# Designing a minibinder for proteasome assembly chaperone 2

The target is proteasome assembly chaperone 2 from Debaryomycetaceae.

Target sequence: MSFTPTQNNQPNLGSATLVIPSISIGNIPQLTIDLLIHTFPFVKIGYLDDLYVYPFASPVDYSKGPIKGISRAIEVYYCQDAQLCLIQQRSPILASFTDSFVKETILPFINQFKFGKVVVLDSSDAGLVEHVHAGGIEVYTTEELLSKSLELLKLSHEKLQEEQEQGQSNYVKSLLRLFNLPRNVGEHGVVGDVCVLVSFVYEGDNFYDAEKLASKLSQVLKLKQVDHWVRPVSWFGVYGDKPVPNAVEEGLFG

Starting binder sequence: MPVVIAIGGDEEVLKEVAEVLKEQIKKKKHKVPVKVLVKNEEDLKKFKEYLKYLNPDYEGVDFEVL

Here is the predicted structure of the unmutated complex.
């Protein structure tokens, strides 16, 4: 059981949509999830097993007054009005454990709650991918994912040399492969409806790019139009005059 | 590979962060680097006190005062 509830009265998730962030350049997926959490009426409903990720604990981030408590490495939020469930993951997967993390943490969670649709958020270095513009967002539908090789998708890059030497998989590719999307009538995968959003960015302007991805995600999910995203306090200089540590830049990803 | 943990808030929050971190470190099958960021030297002393019985042989925790 990968999911631990933090509420006594768990909501009926029904056929809610699940959003899964990768850990990728600029932490764009994490920042995007934080915008959703603080702009819509999300409630933390529990957390996932953190065996396969780096240790993480920090005071809770907030947008309205100080709130006591701690954030864990992998938290689950739910908004009933939107029928939307979010994973917020704040620490990277341990080297060599990507497939184990998907098989033992993510898939059991999906199977427990039987999500009707899964959306994966990713970000990619615009300087490493040909024919993209910074700030662009690509959307890959289930049909496109079934028709294309995963190597042809413009997904985030991991450190290739270290991964090839250790046999690691890209997390988004591991998710898509292990979802086992149905190709023929009558086949059953773990997830039948998947959408991947990839934000193309350069380092340094992560907050603006996160709002663009949040807006695109809202459009894809047909949520209420957001005029002003609510930013949590950590975005306003938790570290004094230093930039907020980027998990990639500080070595959080490895 | 350091893991950045930002620590702020009052003494009860510092205690809780330390206890959760101890739990996560004990769970791992091998040593995993952890970097702890604290607001000031006073918080550093308190956090080290809360953490000091984590594992006498665990050398993977590093501290930085903001």
């Amino acid at each position: 059981m990968s999911f631990t509830p933090t509420q006594n009265n768990q909501p009926n998730l029904g056929s809610a949509t699940l959003v899964i962030p990768s850990i990728s350049i600029g932490n764009i997926p994490q920042l995007t999830i934080d915008l959703l959490i603080h702009t819509f009426p999300f409630v933390k409903i529990g957390y996932l097993d953190d065996l396969y990720v780096y240790p993480f604990a920090s005071p809770v981030d907030y947008s309205k007054g100080p709130i006591k408590g701690i954030s864990r490495a992998i938290e689950v939020y739910y908004c009933q009005d939107a029928q939307l469930c979010l994973i917020q993951q704040r620490s990277p997967i341990l080297a060599s454990f990507t497939d184990s993390f998907v098989k033992e943490t993510i898939l059991p969670f999906i199977n427990q709650f039987k999500f009707g649709k899964v959306v994966v958020l990713d970000s990619s270095d615009a300087g490493l991918v040909e024919h993209v513009h910074a700030g662009g967002i690509e959307v890959y539908t289930t049909e496109e994912l079934l028709s294309k090789s995963l190597e042809l998708l413009k997904l985030s890059h991991e450190k290739l040399q270290e991964e090839q030497e250790q046999g690691q998989s890209n997390y988004v590719k591991s998710l898509l492969r292990l979802f086992n999307l149905p190709r023929n009538v009558g086949e059953h995968g773990v997830v039948g409806d998947v959408c991947v959003l990839v934000s193309f960015v350069y380092e340094g302007d992560n907050f603006y790019d996160a709002e663009k991805l949040a807006s695109k995600l809202s459009q894809v999910l047909k949520l209420k139009q957001v005029d002003h995203w609510v930013r949590p306090v950590s975005w306003f200089g938790v570290y004094g005059d230093k930039p907020v540590p980027n998990a990639v830049e500080e070595g959080l990803f490895g | 590979m350091p893991v950045v943990i930002a620590i702020g808030g009052d003494e009860e929050v510092l205690k809780e962060v330390a206890e959760v971190l101890k739990e996560q470190i004990k769970k791992k099958k091998h040593k995993v680097p952890v970097k702890v960021l604290v607001k000031n030297e006073e918080d550093l002393k308190k956090f080290k006190e809360y953490l000091k019985y984590l594992n006498p042989d665990y050398e993977g925790v590093d501290f930085e005062v903001l």

Every structure and binding effect described here is computed, and none has been measured.

## The first strand and the helix

In round 1, binder Val4, on the first strand, rests against target Pro245. Does Val4Arg make a better binder? No, it is predicted to be poorer, so the starting design remains the parent sequence. No reliable bound arrangement emerges; a long, charged side chain may fit badly against a nonpolar ring.

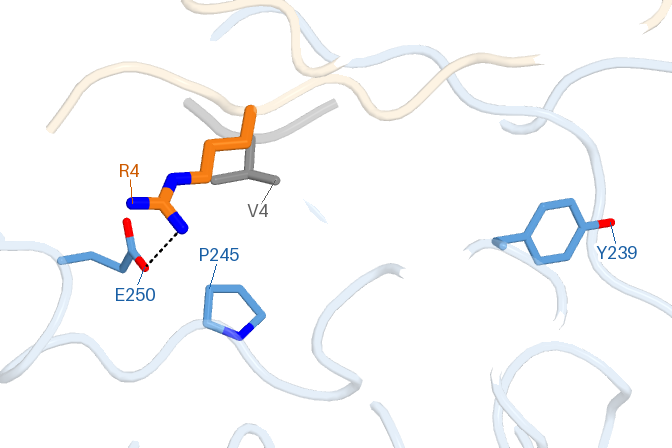
Val4Arg near target Tyr239, Pro245 and Glu250, with the old side chain gray, the new one orange and target residues blue. Throughout, dashed lines are the polar contacts of just the one model drawn; the text counts only contacts that most of the models share.

Binder Val3 lies against target Tyr54, while binder Asp10, in a loop, forms a salt bridge with target Lys68. Does Val3Tyr + Asp10Asn raise binding? Predicted binding is flat, and the pair is dropped. The binder shifts, its Tyr3 grazing target Phe56 and its Asn10 finding no lasting partner, so the salt bridge seems dispensable here.

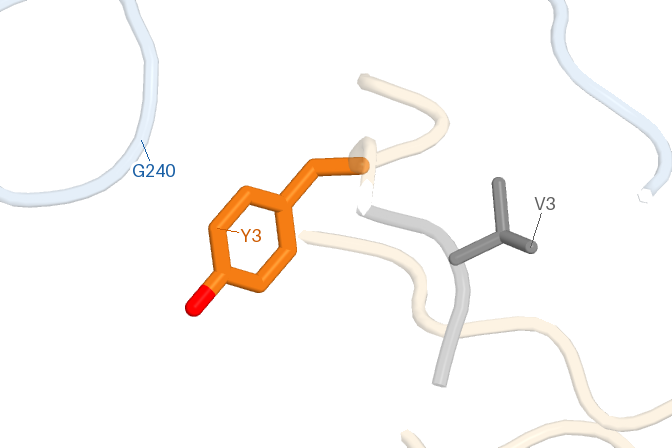
Val3Tyr near target Gly240, with the old binder overlaid on the new pose.

On the binder's helix, Val17 touches target Ala57. Binder Gln24 meets target Asp50 and Pro55 and hydrogen-bonds to the Phe56 backbone. What is the effect of Val17Ile + Gln24Tyr? It is favourable: predicted binding improves, and both replacements enter the parent sequence.

In a shifted pose, Ile17 reaches target Ala57, Ser58 and Ile70. Tyr24 adds target Tyr54 and hydrogen-bonds to the Val53 backbone instead, while binder Lys28 loses its bonds to the target's Asp50 and Val53 backbone. Larger side chains may fill the interface better, though this round cannot separate their contributions.

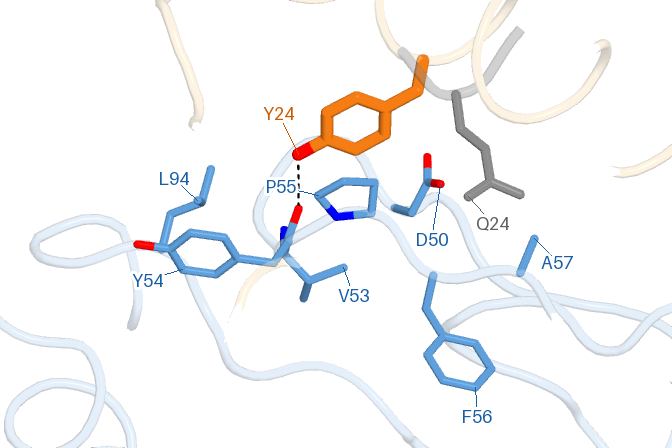
Gln24Tyr among target Asp50, Val53, Tyr54, Pro55 and Phe56.

## The loops

Binder Val32 sits against target Tyr54 and Leu94. Would Val32Trp be a stronger or a weaker candidate? Weaker, the prediction says, and it is set aside. Trp32 keeps only target Leu94, and binder Tyr24 loses target Val53 and Tyr54, suggesting that the bulky ring disturbs its neighbours.

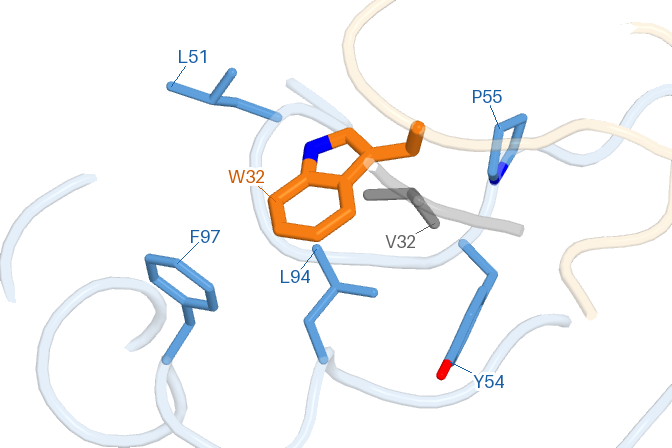
Val32Trp beside target Tyr54, Leu94 and Phe97.

Binder Asp10 now only brushes target Lys68. Is the Asp10Leu version better than the parent sequence? No, it is modelled as poorer and is discarded. Leu10 makes no stable contact. Since asparagine is tolerated in round 2, this position may simply prefer a polar side chain.

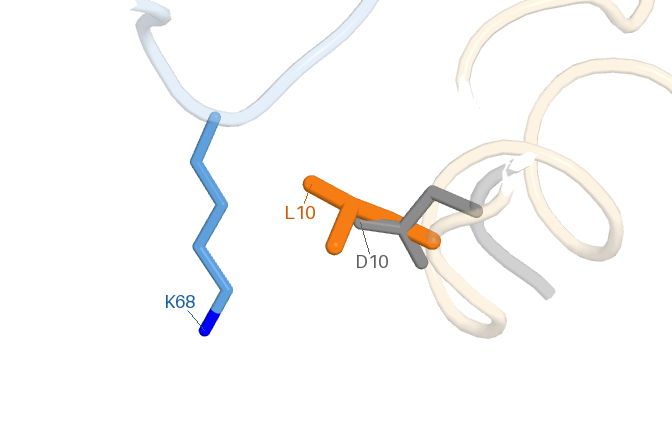
Asp10Leu beside target Lys68.

## Around target Tyr54 to Pro59

Binder Pro2, early in the first strand, leans on target Tyr54. Does Pro2Gly raise binding? It does, by a large predicted margin, and Gly2 joins the parent sequence.

Glycine itself hardly meets target Tyr54 and Pro55. However, binder Val3 gains backbone hydrogen bonds with target Pro55 and Ala57, and binder Ile5 reaches target Pro59. Removing proline's rigid ring probably frees the strand to pair with the target's backbone, showing how a replacement can act through its neighbours.

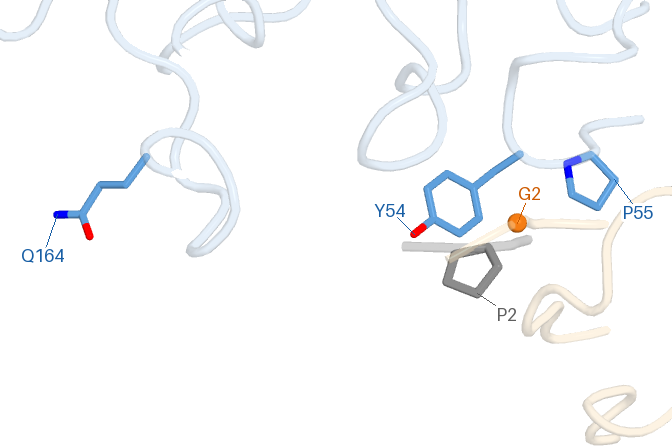
Pro2Gly near target Tyr54, Pro55 and Gln164.

On the binder's second strand, Val34 touches target Pro55 and Leu37 touches target Leu252. How does Val34Ile + Leu37Ser affect binding? Unfavourably: predicted binding suffers, and neither is kept. Ile34 retains its partner, whereas Ser37 merely skims target Val248. Lost hydrophobic packing is a plausible cause, but neither replacement is tested alone.

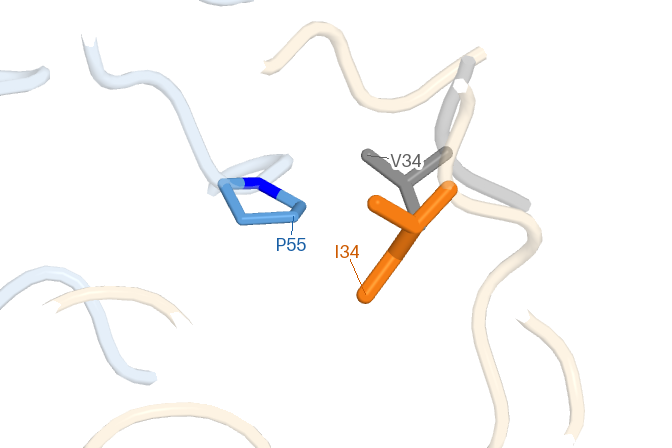
Val34Ile beside target Pro55.

Round 8 turns to binder Val3, whose backbone bonds to target Pro55 and Ala57. Would Val3Pro be stronger or weaker? Far weaker, by the prediction, so valine stays. Pro3 rests on target Tyr54 without those bonds, and binder Ile5 loses target Ser58, Pro59 and Tyr239. Proline has no amide hydrogen to donate, which likely breaks the strand pairing.

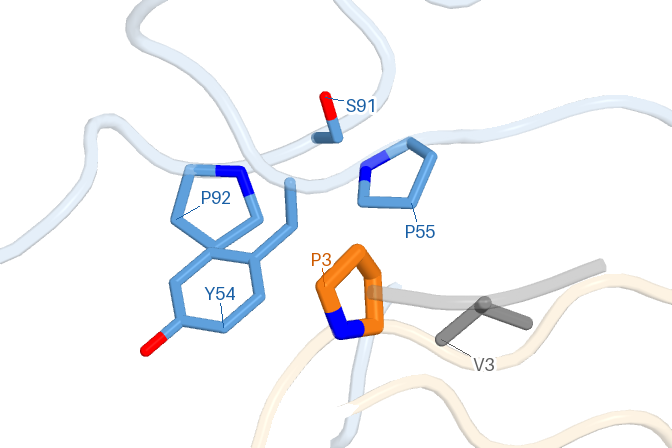
Val3Pro near target Tyr54 and Pro55, with the old binder overlaid on the new pose.

The binder's terminal Met1 grazes target Tyr54, and its helical Val20 sits on target Ala57. Does Met1Tyr + Val20Leu give a better binder? No, it is predicted to be much poorer and is dropped. Tyr1 remains peripheral, Leu20 trades target Ala57 for Ile70 and Arg72, and binder Tyr24 loses target Tyr54. Leucine may be too long for this spot, although Tyr1 could share the blame.

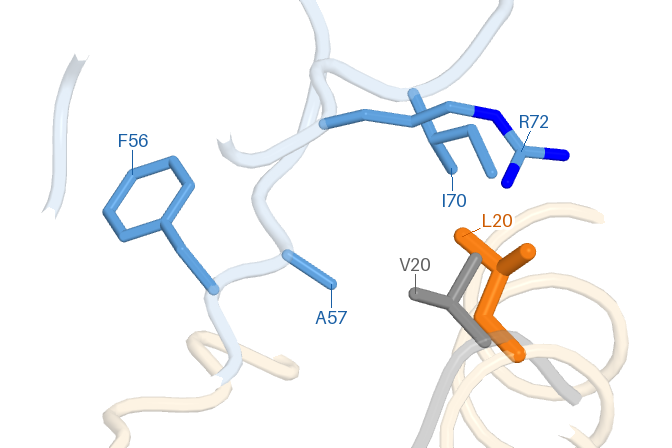
Val20Leu among target Phe56, Ala57, Ile70 and Arg72.

Binder Ile5 pairs its backbone with target Ala57 and nestles against Ser58, Pro59 and Tyr239. Does Ile5Val raise binding? It doesn't; computed binding is level, and isoleucine stays. Val5 preserves these contacts, and binder Ile7 picks up target Lys242. Either β-branched side chain seems to suit the strand.

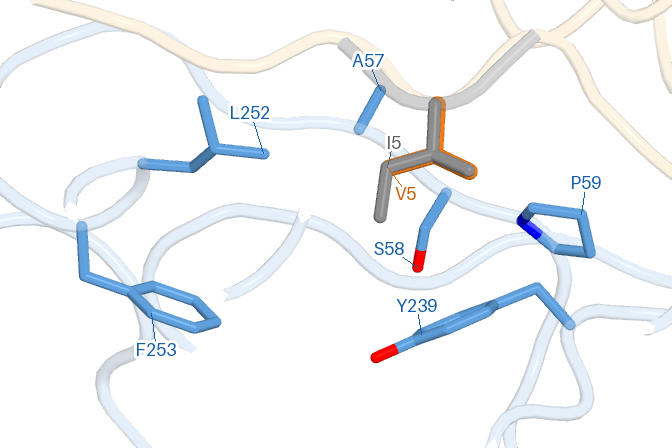
Ile5Val beside target Ala57, Ser58, Pro59 and Tyr239.

## The loop leading into the helix

Binder Gly8 lightly touches target Pro59 and the stretch from Tyr239 to Lys242, while the helix's Val13 lies on target Pro59. What does Gly8Thr + Val13Leu do to binding? Predicted binding improves, and both are carried forward.

Thr8 has no consistent partner, but Leu13 reaches target Gly69 and Ile70. Binder Val3 and Val4 gain target Gly251 and Ala57 respectively, while binder Ile17 leaves target Ala57 and Ser58. Leucine's longer nonpolar reach may explain the gain, though an effect of threonine on the loop cannot be excluded.

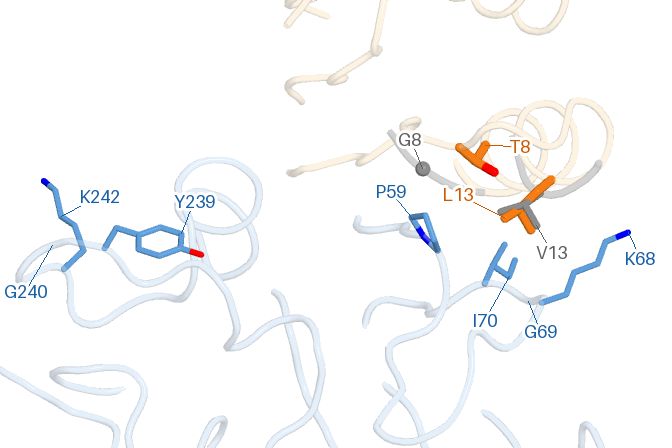
Gly8Thr + Val13Leu near target Pro59, Gly69, Ile70 and Tyr239.

## The binder's N-terminus and the helix's far end

Binder Gly2 skims target Tyr54 and Pro55, and binder Tyr58, in a loop, has no regular contact. Would Gly2Pro + Tyr58Gln be stronger or weaker? Much weaker, in the model, and the parent sequence stands. Pro2 settles on target Tyr54, but binder Val3 loses its backbone bonds. This looks like round 6 in reverse, although Gln58 might contribute.

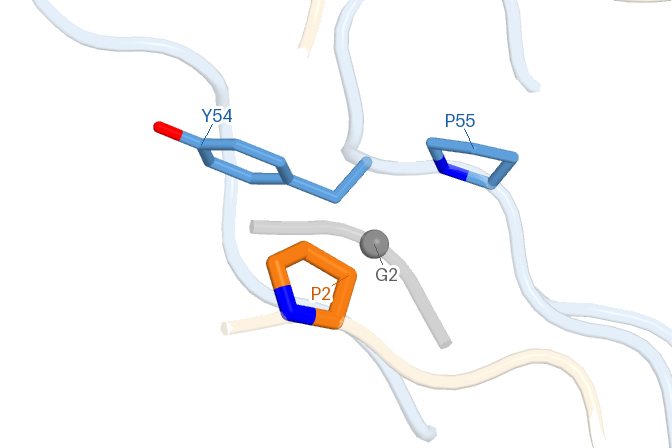
Gly2Pro beside target Tyr54 and Pro55.

Binder Met1 brushes target Tyr54, while binder Val3 bonds to target Pro55 and Ala57 and touches Gly251. Is Met1Gly + Val3Pro an improvement? No, it is expected to bind far more poorly and is rejected. No dependable pose is found, so contacts offer no explanation, but round 8 points to the proline.

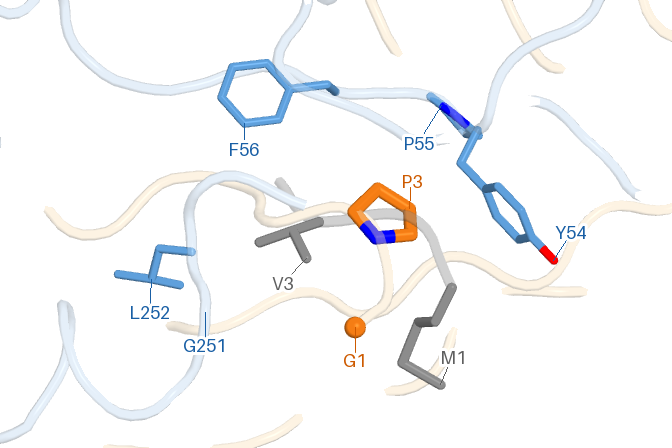
Met1Gly + Val3Pro near target Tyr54, Pro55 and Gly251.

Binder Tyr24 lies against target Asp50, Tyr54 and Pro55 and bonds to the Val53 backbone. Does Tyr24Gln raise binding? Predicted binding is about unchanged, so tyrosine stays. Gln24 bonds to the target's Phe56 backbone again, and binder Glu23 regains a salt bridge with target Arg72. The two arrangements appear to balance, hinting that Ile17 matters more in round 3, though the surrounding sequence has since changed.

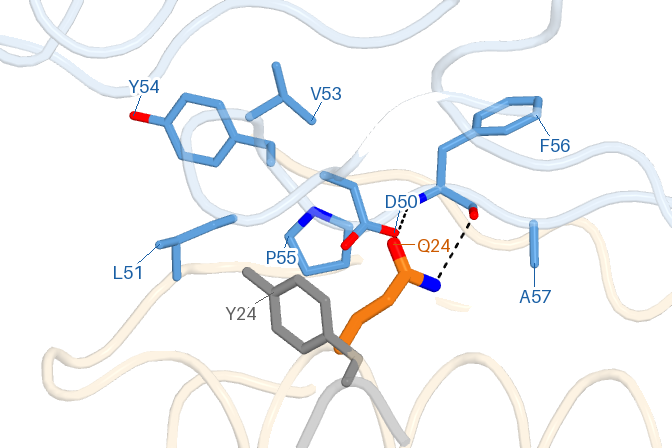
Tyr24Gln among target Asp50, Val53, Tyr54, Pro55 and Phe56.

Round 15 changes only binder Gly2, with its faint contacts to target Tyr54 and Pro55. What is the effect of Gly2Pro? It is strongly unfavourable for predicted binding, and glycine is retained. Pro2 presses on target Tyr54, while binder Val3 loses its backbone bonds and target Gly251. Proline alone is thus enough for a large loss like that of round 12.

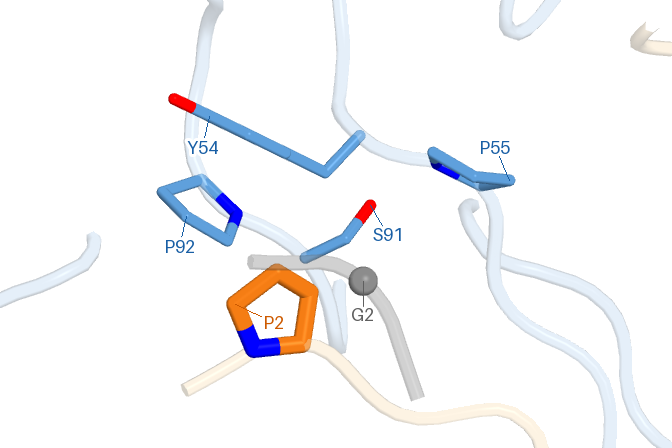
Gly2Pro near target Tyr54, Pro55, Ser91 and Pro92.

Binder Gly2 still grazes the same residues, and binder Ile5 bonds to target Ala57 while touching Ser58, Pro59 and Val248. Would Gly2Pro + Ile5Val be stronger or weaker? Far weaker, as computed, and both are dropped. Pro2 has no stable partner, Val5 only rests against target Ala57, and binder Val3 loses its pairing. Given rounds 10 and 15, proline is the likely cause.

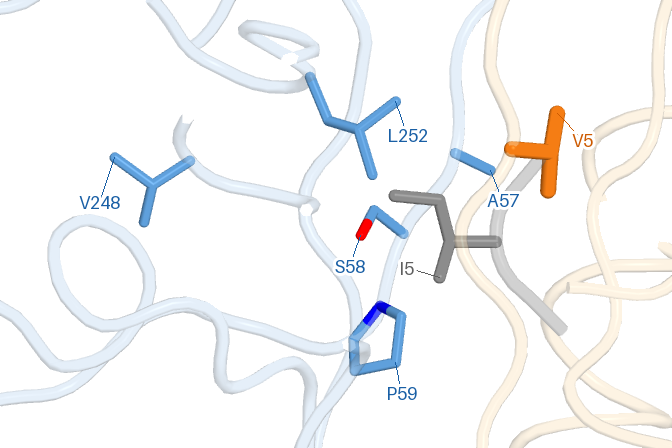
Ile5Val beside target Ala57, Ser58, Pro59 and Val248.

Binder Val3 bonds to the target's backbone at Pro55 and Ala57, and binder Tyr24 does so at Val53. Does Val3Pro + Tyr24Gln beat the parent sequence? No, it is predicted to be far poorer and is not kept. The binder shifts: Pro3 meets target Tyr54 and Phe253, Gln24 bonds to target Phe56, and binder positions 3 and 5 lose their backbone pairing. Because Tyr24Gln alone is neutral, proline is again the main suspect.

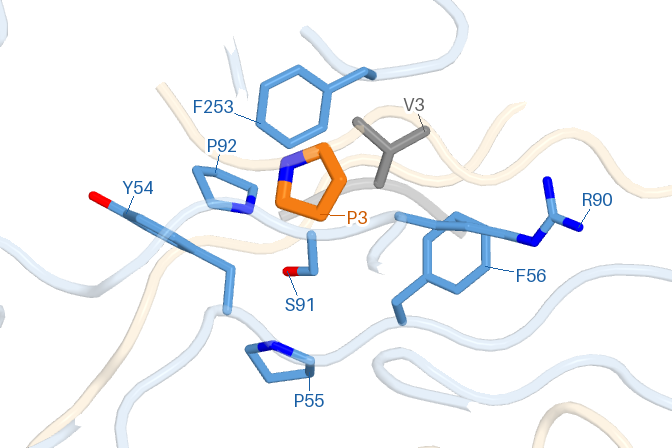
Val3Pro near target Tyr54, Pro55 and Phe253, with the old binder overlaid on the new pose.

Round 18 changes only binder Val3, the partner of target Pro55, Ala57 and Gly251. Does Val3Pro raise binding in this parent sequence? It doesn't; predicted binding falls sharply, and valine remains. The variant has no trustworthy pose, which is consistent with a strand that can no longer pair.

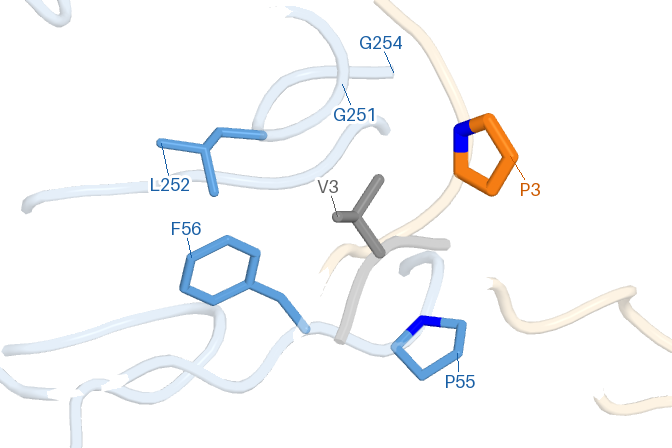
Val3Pro near target Pro55, Phe56 and Gly251, with the variant overlaid on the earlier design's pose.

## The whole interface

The best design comes from round 11 and carries Pro2Gly + Gly8Thr + Val13Leu + Val17Ile + Gln24Tyr. It is predicted to bind far better than the start, with a confidently modelled interface.

Final binder sequence: MGVVIAITGDEELLKEIAEVLKEYIKKKKHKVPVKVLVKNEEDLKKFKEYLKYLNPDYEGVDFEVL

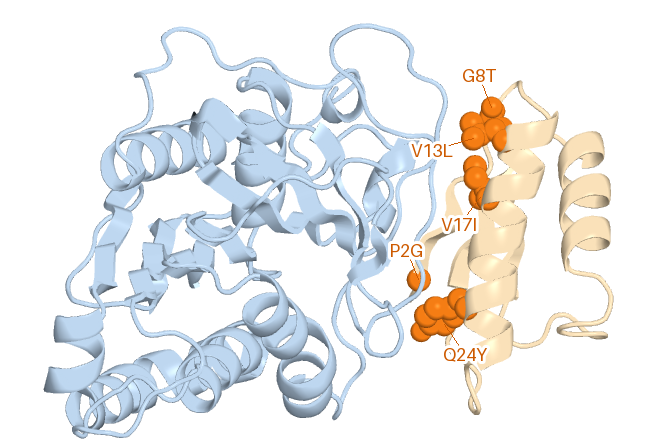
The final complex, with the target pale blue, the binder pale orange and side chains that differ from the start as orange spheres.

Above all, the predictions favour a binder strand whose positions 3 and 5 pair with the target's backbone at Pro55 and Ala57. That goes with glycine at binder position 2, valine at 3 and 4, and isoleucine or valine at 5.

On the binder's helix, they favour nonpolar Leu13 and Ile17 against target Ile70, and compact Val20 over target Ala57. Binder position 24 accepts tyrosine or glutamine, each able to hydrogen-bond to the target's backbone. Binder Lys27, never varied, forms salt bridges with target Asp49 and Asp50, while binder Val32 and Val34 cover target Tyr54, Pro55 and Leu94.

The clearest thing to avoid is proline at binder position 2 or 3. The predictions also disfavour arginine at 4, leucine in place of a polar residue at 10, tryptophan at 32, and the pairs Met1Tyr + Val20Leu and Val34Ile + Leu37Ser.